# Editing a minibinder against a DUF7689 domain

A protein surface that mixes oily, polar and charged groups poses a chemical problem: a binder must bury hydrophobic side chains while leaving polar ones with water or a partner. Here that surface belongs to a DUF7689 domain-containing protein from Flavobacteriaceae. All structures and binding effects below are predictions, not experimental measurements.

Target sequence: MAQKNLHNENIFKAFPLLKNDPGYRIKDDASPDYNCIAWAANKSDLWYQPLPEDNRPVIRLDGVVFDWPFGLPFSSDPKVLIKLFEFLNYTCCQDPIYEEGYKKVALYQKNNEFTHAARQLTYKNDKGIWSSKLGEGPLITHTDPYLIEGIAYGQVYQIMKKSML

Starting binder, 88 residues: MVFFDIFESLEALAKRVALLIASSVKQTDDEEKLKKYAKAYLKDYGLDDIVDFDEVWKALMKYKESGSEDALEELIDLLLEYYEKSKQ

Here is the predicted structure of the unmutated complex.
């Protein structure tokens, strides 16, 4: 109870629109093992973040793995994150609405640097609900990707989708 | 490039950054690459404009030479001091 309330209070402070979001919940406990971009790429065993081109992967002393795939440049330019998901066979699209047979991600930027990626869930109970890994913090859900815009992550700049067929 | 983590204390953030930088210096003996990596990580974590790089470099090389947990803790404490000063 006290631990769960502390997480919610911190989350609502950073993302005040989640307080009244019927799609909000903590889906999984805090974990240091993966971050938002890895989660959006369907991975929960590493961090995806920019690294110098000749220093990849980095295995941190506590065993946490960091990588930057596909020969991507060491840059937080929003176009680079689009390129990451293009390598994963996503294409740009206009809206976050659930489409049967597709999975979607939403990409965020602040001050012309990408900051976050959210993943649309496709499971029966959660179809069209969005999910976000908050760094080393918990995995949360939210009704749409715009509900976590603000001071922490800036704004959504691109929705992308991949066919599951 | 800063991935906001609303649950990280400055202590946890400093530790994460220090561990990442320290792990990278173990991967090569090329001093030019090591300085490049250290500066890049400091930039990614918002420290490049607030640290004295020579001080960070000394702490990194102390860790690289010894491998000791004490040297790693000194690096963590150093980065934490910079973060704390930057909040004032």
């Amino acid at each position: 109870m006290a631990q769960k309330n502390l997480h919610n209070e911190n989350i609502f402070k950073a993302f005040p629109l989640l307080k009244n979001d019927p799609g909000y919940r903590i889906k999984d406990d805090a974990s240091p093992d993966y971050n938002c971009i890895a989660w959006a790429a369907n991975k929960s065993d590493l961090w995806y973040q920019p690294l110098p081109e000749d220093n990849r992967p980095v295995i941190r002393l506590d065993g946490v793995v960091f990588d930057w795939p596909f020969g991507l440049p060491f840059s937080s330019d929003p176009k680079v994150l689009i390129k990451l998901f293009e390598f994963l066979n996503y294409t740009c699209c206009q809206d976050p609405i659930y489409e049967e047979g597709y999975k979607k991600v939403a990409l965020y930027q602040k001050n012309n640097e990408f900051t976050h990626a959210a993943r649309q869930l496709t499971y029966k109970n959660d179809k069209g609900i969005w999910s976000s890994k908050l760094g080393e913090g918990p995995l949360i859900t939210h009704t749409d990707p715009y509900l976590i815009e603000g001071i922490a992550y800036g704004q959504v700049y691109q929705i992308m989708k991949k066919s599951m067929l | 490039m800063v991935f906001f983590d609303i649950f990280e204390s400055l202590e946890a953030l400093a530790k994460r950054v220090a561990l990442l930088i320290a792990s990278s210096v173990k991967q090569t003996d090329d001093e030019e690459k090591l300085k490049k990596y250290a500066k890049a990580y400091l930039k990614d974590y918002g420290l490049d404009d607030i640290v004295d790089f020579d001080e960070v470099w000394k702490a990194l090389m102390k860790y690289k030479e010894s491998g000791s947990e004490d040297a790693l803790e000194e690096l963590i404490d150093l980065l934490l001091e910079y973060y704390e000063k930057s909040k004032q």

Each design edits the parent, the best binder so far. The starting design has no reliable placement on the target, so its contacts are unknown.

## M1R and K33F

Loop residue Met1 becomes arginine, and Lys33 in helix 2 becomes phenylalanine. The design is a poorer predicted binder and is dropped. Its placement remains uncertain, so no contact explains why.

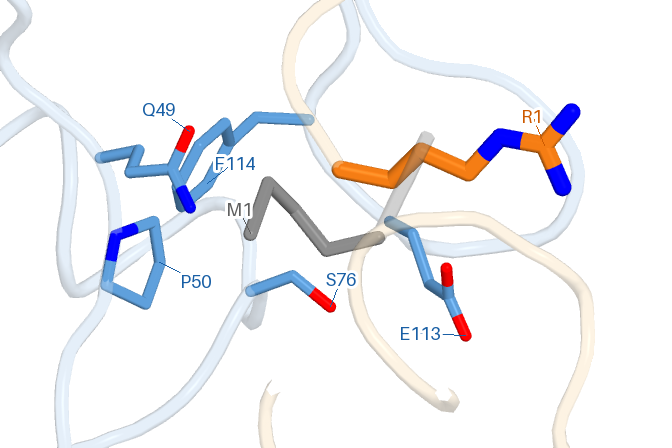
M1R near target Gln49, Glu113 and Phe114, with the old side chain gray, the new one orange and target residues blue. Dashes in these pictures mark polar contacts in a single prediction; the text goes by what most predictions agree on, which may be fewer bonds.

## F7K and Q27M

Lysine replaces loop residue Phe7, and methionine replaces Gln27 in helix 1. The pair is computed to be unfavorable and is discarded, again with no dependable interface to interpret.

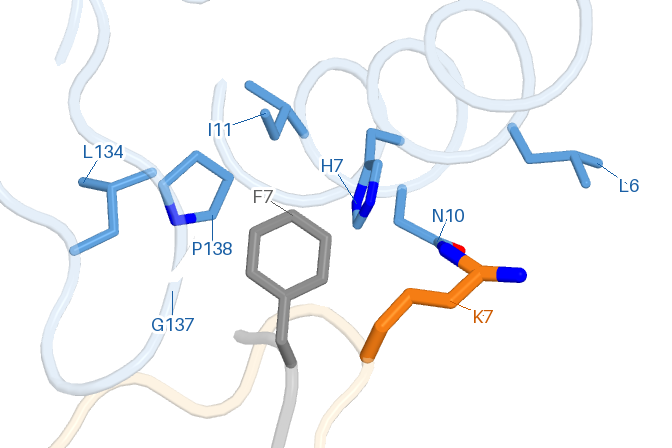
F7K beside target Asn10, Ile11 and Leu134.

## F7T and S24Y

Phe7 shrinks to threonine while Ser24 in helix 1 grows to tyrosine. Predicted binding is about the same, and the parent stays. Thr7 now rests against target Ile11 and Tyr24 against target Asn55, so acquiring definite contacts need not improve a design.

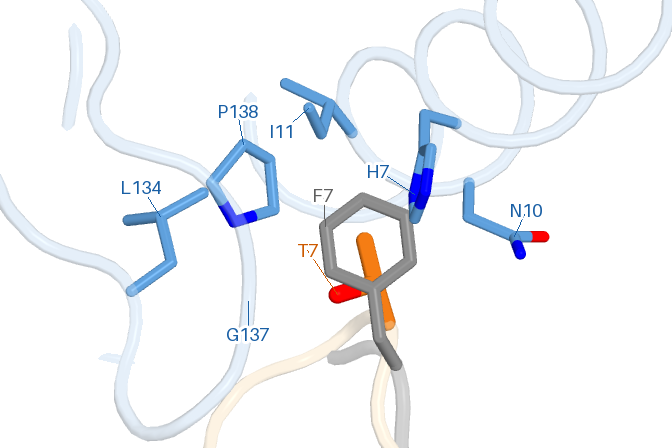
F7T with target Asn10, Ile11 and Leu134.

## D5H, F7W and L20K

Histidine and tryptophan replace loop residues Asp5 and Phe7, and lysine replaces Leu20 in helix 1. The combination is expected to hurt and is not kept. With no settled placement, the cause is unknown.

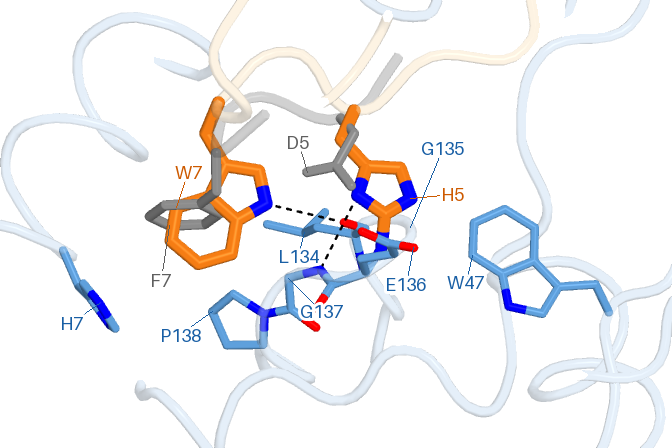
F7W and D5H near target Trp47, Leu134 and Glu136.

## D5F and Q27K

Asp5 trades its charge for a phenyl ring, and Gln27 becomes lysine. The predicted outcome hardly changes, so the parent remains. Phe5 finds no consistent partner, while Lys27 lies against target Asn55 and hydrogen-bonds to the backbone of target Pro57.

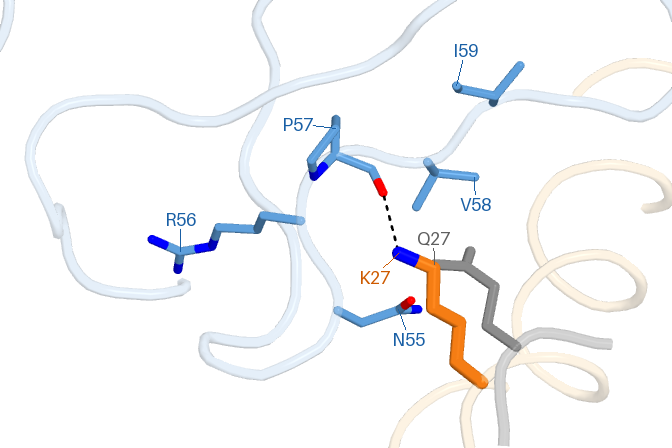
Q27K alongside target Asn55 and Pro57.

## F3N and S23M

Loop residue Phe3 becomes polar asparagine, and Ser23 in helix 1 becomes the longer methionine. By the model, this design is less likely to bind, and it is set aside. No trustworthy contacts emerge to suggest a reason.

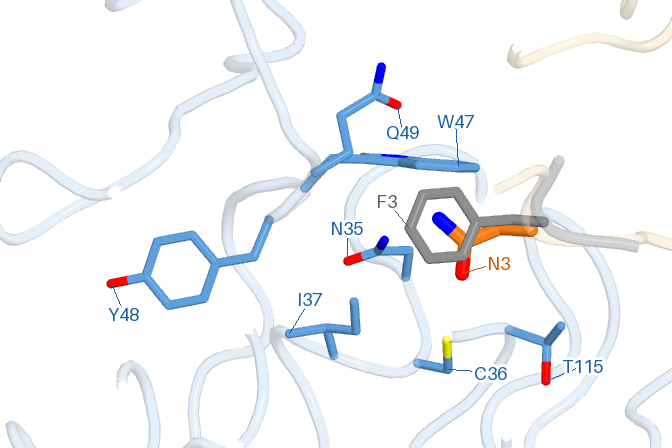
F3N among target Cys36, Ile37 and Gln49.

## S23T and Y37W

Ser23 gains a methyl group as threonine, and Tyr37 in helix 2 becomes tryptophan. The result is a better predicted binder and becomes the parent.

The binder now has a defined position. Thr23 meets target Val58 and Arg60 and hydrogen-bonds to the backbone of target Leu61. Trp37 covers target Pro52, Asp54 and Asn55, with a hydrogen bond to the aspartate. An indole plausibly suits this loop, offering a flat face for proline and an NH for the acid, though neither edit is tested alone.

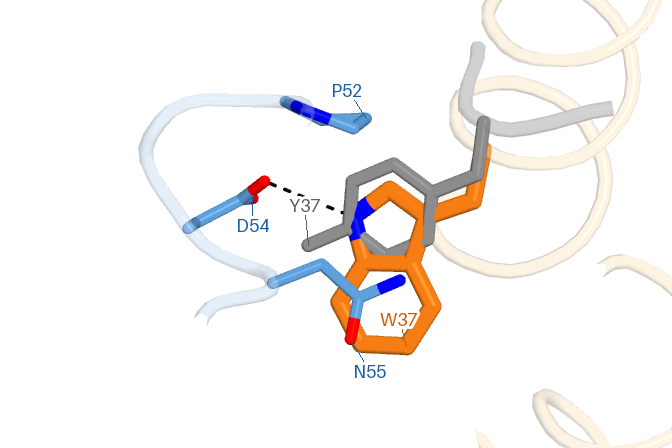
Y37W against target Pro52, Asp54 and Asn55.

## R16Q and A40G

Arg16 in helix 1 touches target Trp47 and forms a salt bridge with target Glu136, but sits near the target's like-charged Arg60. It becomes glutamine, while Ala40 in helix 2, which contacts target Phe74, becomes glycine. The modelled interface improves, and both edits carry forward.

Gln16 hydrogen-bonds to target Glu136, Gly40 only grazes target Phe74, and binder Lys36 loses its salt bridge to target Asp54. Relief of charge repulsion may outweigh the lost contacts.

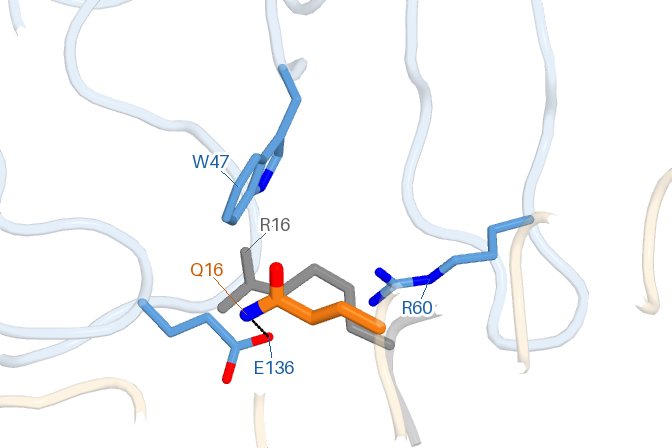
R16Q with target Trp47, Arg60 and Glu136.

## I6P and T23S

Proline replaces loop residue Ile6, which touches target Asn10, Ile11 and Ala14. Thr23, against target Arg60 and the Leu61 backbone, reverts to serine. The pair is computed to be favorable and gives the next parent.

Pro6 contacts target Ala14 and Leu134. Ser23 keeps target Arg60 and joins binder Ala22 and Leu72 around target Leu61. Binder Asp5 gains a hydrogen bond to the target's Gly137 backbone, while those to target Glu136 disappear. A stiffer loop and better burial of Leu61 could each contribute.

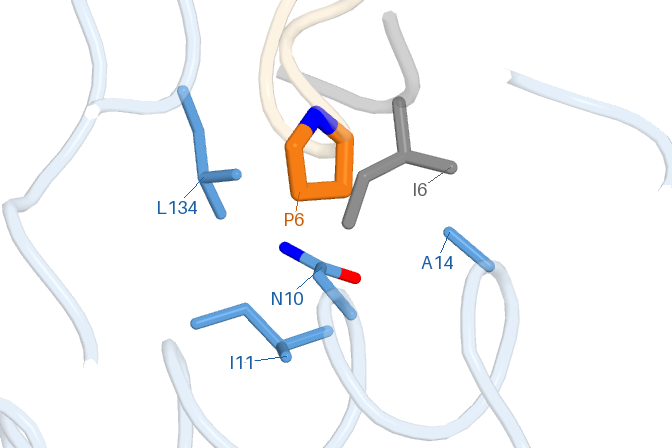
I6P beside target Ile11, Ala14 and Leu134.

## S23T and Q27R

Ser23, nestled against target Arg60 and Leu61, becomes threonine again. Arginine replaces Gln27, which only brushes target Asn55 and Val58. The modelled interface deteriorates sharply, and the parent stands.

Arg27 hydrogen-bonds to target Asn55 and the Pro57 backbone, and Thr23 to the target's Leu61 backbone. However, binder Ala22 and Leu72 leave that leucine, and binder Phe3 leaves target Ile37. The new polar bonds apparently fail to repay the lost packing.

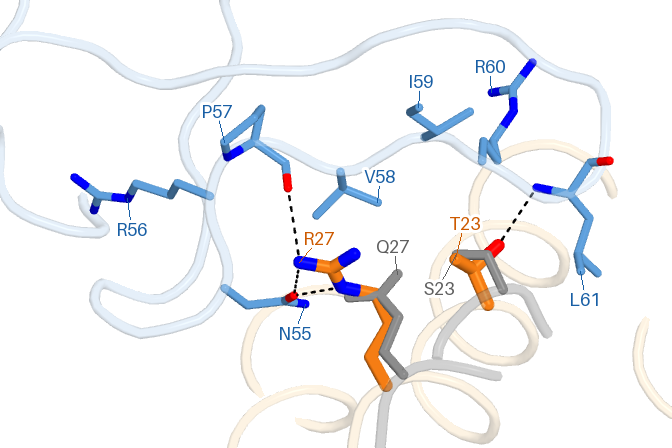
S23T and Q27R along target Asn55, Pro57, Arg60 and Leu61.

## P6D and S24D

Aspartate replaces both Pro6, which lies on target Ala14 and Leu134, and Ser24, which skims target Asn55. This is a far poorer predicted binder and is discarded. It loses its reliable placement, perhaps partly because burying a carboxylate against nonpolar groups is costly.

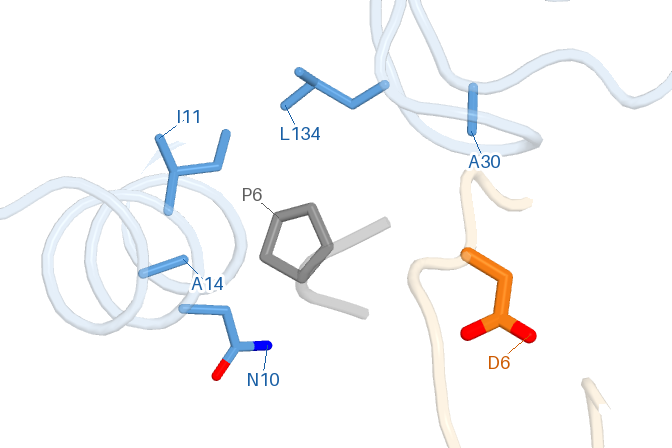
P6D, superimposed on the parent's pose, near target Ala14 and Leu134.

## P6V and W37L

Pro6, on the same nonpolar patch, becomes valine. Leucine replaces Trp37, which spans target Pro52, Asp54 and Asn55. These edits are expected to hurt greatly and are dropped. Placement again becomes uncertain. Both replacements are hydrophobic, suggesting that proline's rigidity, the indole's shape and NH, or both matter beyond oiliness.

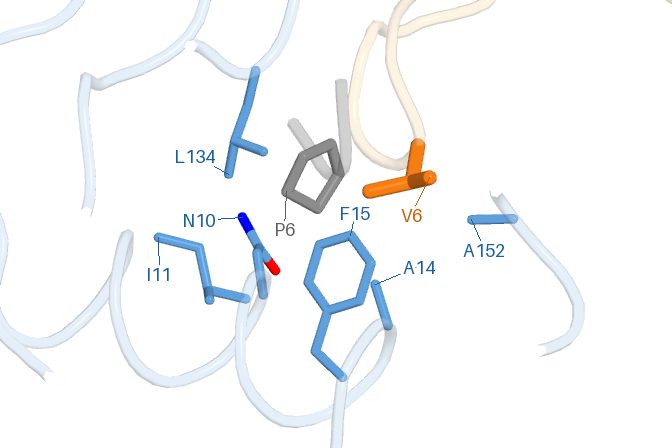
P6V near target Ala14, Leu134 and Ala152.

## L19V, L20V and Y63I

In helix 1, Leu19 contacts target Arg60, Leu61 and Asp62, and Leu20 contacts target Arg60 and Phe66. Both become valine, while Tyr63 in helix 3, just reaching target Leu61, becomes isoleucine. The design is much less likely to bind, by the model, and is rejected.

Val19 retains only target Arg60, Val20 only target Phe66, and Ile63 has no lasting contact. Binder Phe3 also loses packing. Valine's shorter reach and lower helix propensity are plausible causes.

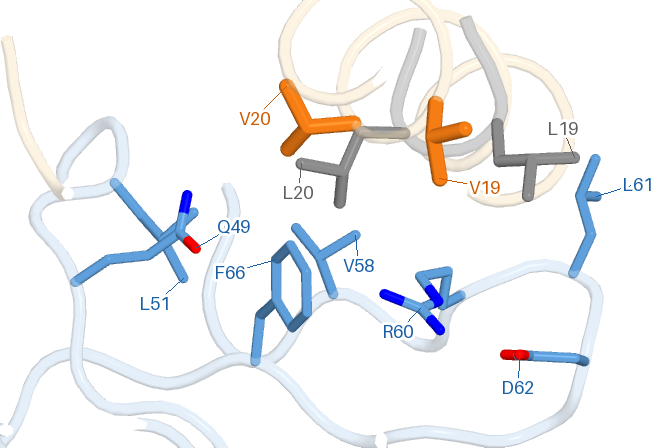
L19V and L20V facing target Arg60, Leu61, Asp62 and Phe66.

## F3W and L19I

Phe3, surrounded by target Ile37, Gln49, Pro50, Phe114 and Thr115, becomes tryptophan. Leu19, spanning target Arg60 to Asp62, becomes isoleucine. The pair is computed to be strongly unfavorable, leaving the parent in place.

Trp3 makes no stable contact, and Ile19 holds only target Arg60. The larger ring may not fit, and isoleucine, like valine, branches near the backbone, which seems to suit position 19 poorly.

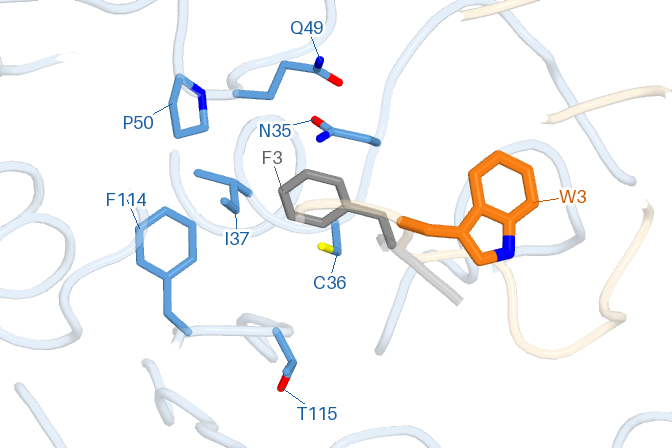
F3W with target Ile37, Gln49, Pro50 and Phe114.

## A12S, K36R and W57F

Ala12 in helix 1 and Trp57 in helix 3, neither regularly touching the target, become serine and phenylalanine. Arginine replaces Lys36 in helix 2, whose salt bridge to target Asp54 comes and goes between models but is present here. Together the edits are expected to help, and all are kept.

Arg36 forms the same bridge, Ser12 grazes target Glu136, and Phe57 has no steady target partner. These contacts do not explain the gain.

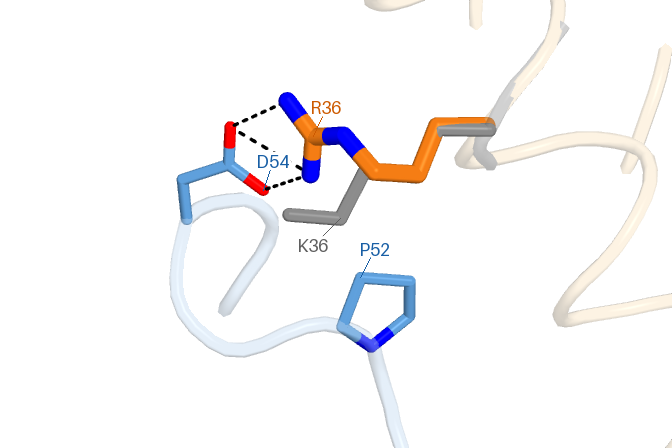
K36R beside target Pro52 and Asp54.

## V2K and Q27R

Loop residue Val2, resting on target Phe114, becomes lysine. Gln27, lightly touching target Asn55 and Pro57 to Ile59, becomes arginine. The design is a much poorer predicted binder and is not adopted.

Lys2 forms a salt bridge with target Glu113 and a hydrogen bond with target Ser76, while Arg27 again bonds to target Asn55 and the Pro57 backbone. Yet position 2 gives up target Phe114, and binder Lys26 leaves target Leu61. Both Q27R designs lose packing on that leucine, hinting that arginine shifts helix 1, although the edit is never isolated.

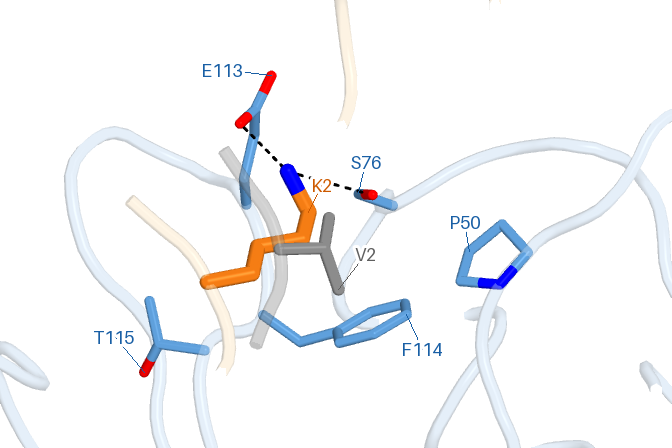
V2K among target Ser76, Glu113 and Phe114.

## What this target wants from a binder

The best design carries I6P, A12S, R16Q, K36R, Y37W, A40G and W57F. It is a far better predicted binder than the start, with a confidently modelled interface.

Final sequence: MVFFDPFESLESLAKQVALLIASSVKQTDDEEKLKRWAKGYLKDYGLDDIVDFDEVFKALMKYKESGSEDALEELIDLLLEYYEKSKQ

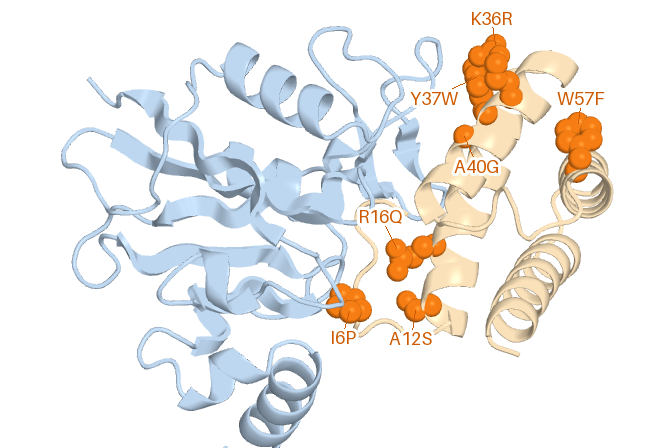
The final complex, with the target pale blue, the binder pale orange and side chains that differ from the start as orange spheres.

The predictions favor closely fitted nonpolar packing, although every design combines edits, so preferences at single positions remain inferences. In the binder's opening loop, this means Val2 on target Phe114, a phenyl ring at position 3 against target Ile37 and Pro50, rigid Pro6, now on target Ala152, and Phe7 on target Ile11 and Leu134.

Along helix 1, they favor neutral, polar Gln16 near target Glu136, leucines at 19 and 20 over target Arg60, and a small serine at 23, with binder Ala22, Lys26 and Leu72 helping to enclose target Leu61. In helix 2, they favor tryptophan at 37 and a positive side chain at 36, both engaging target Asp54.

The predictions argue against a positive charge at 16, acids at 6 and 24 together, a bulkier ring at 3, β-branching at 19 and arginine at 27. Here, added hydrogen bonds and salt bridges are not expected to make up for packing lost around target Leu61.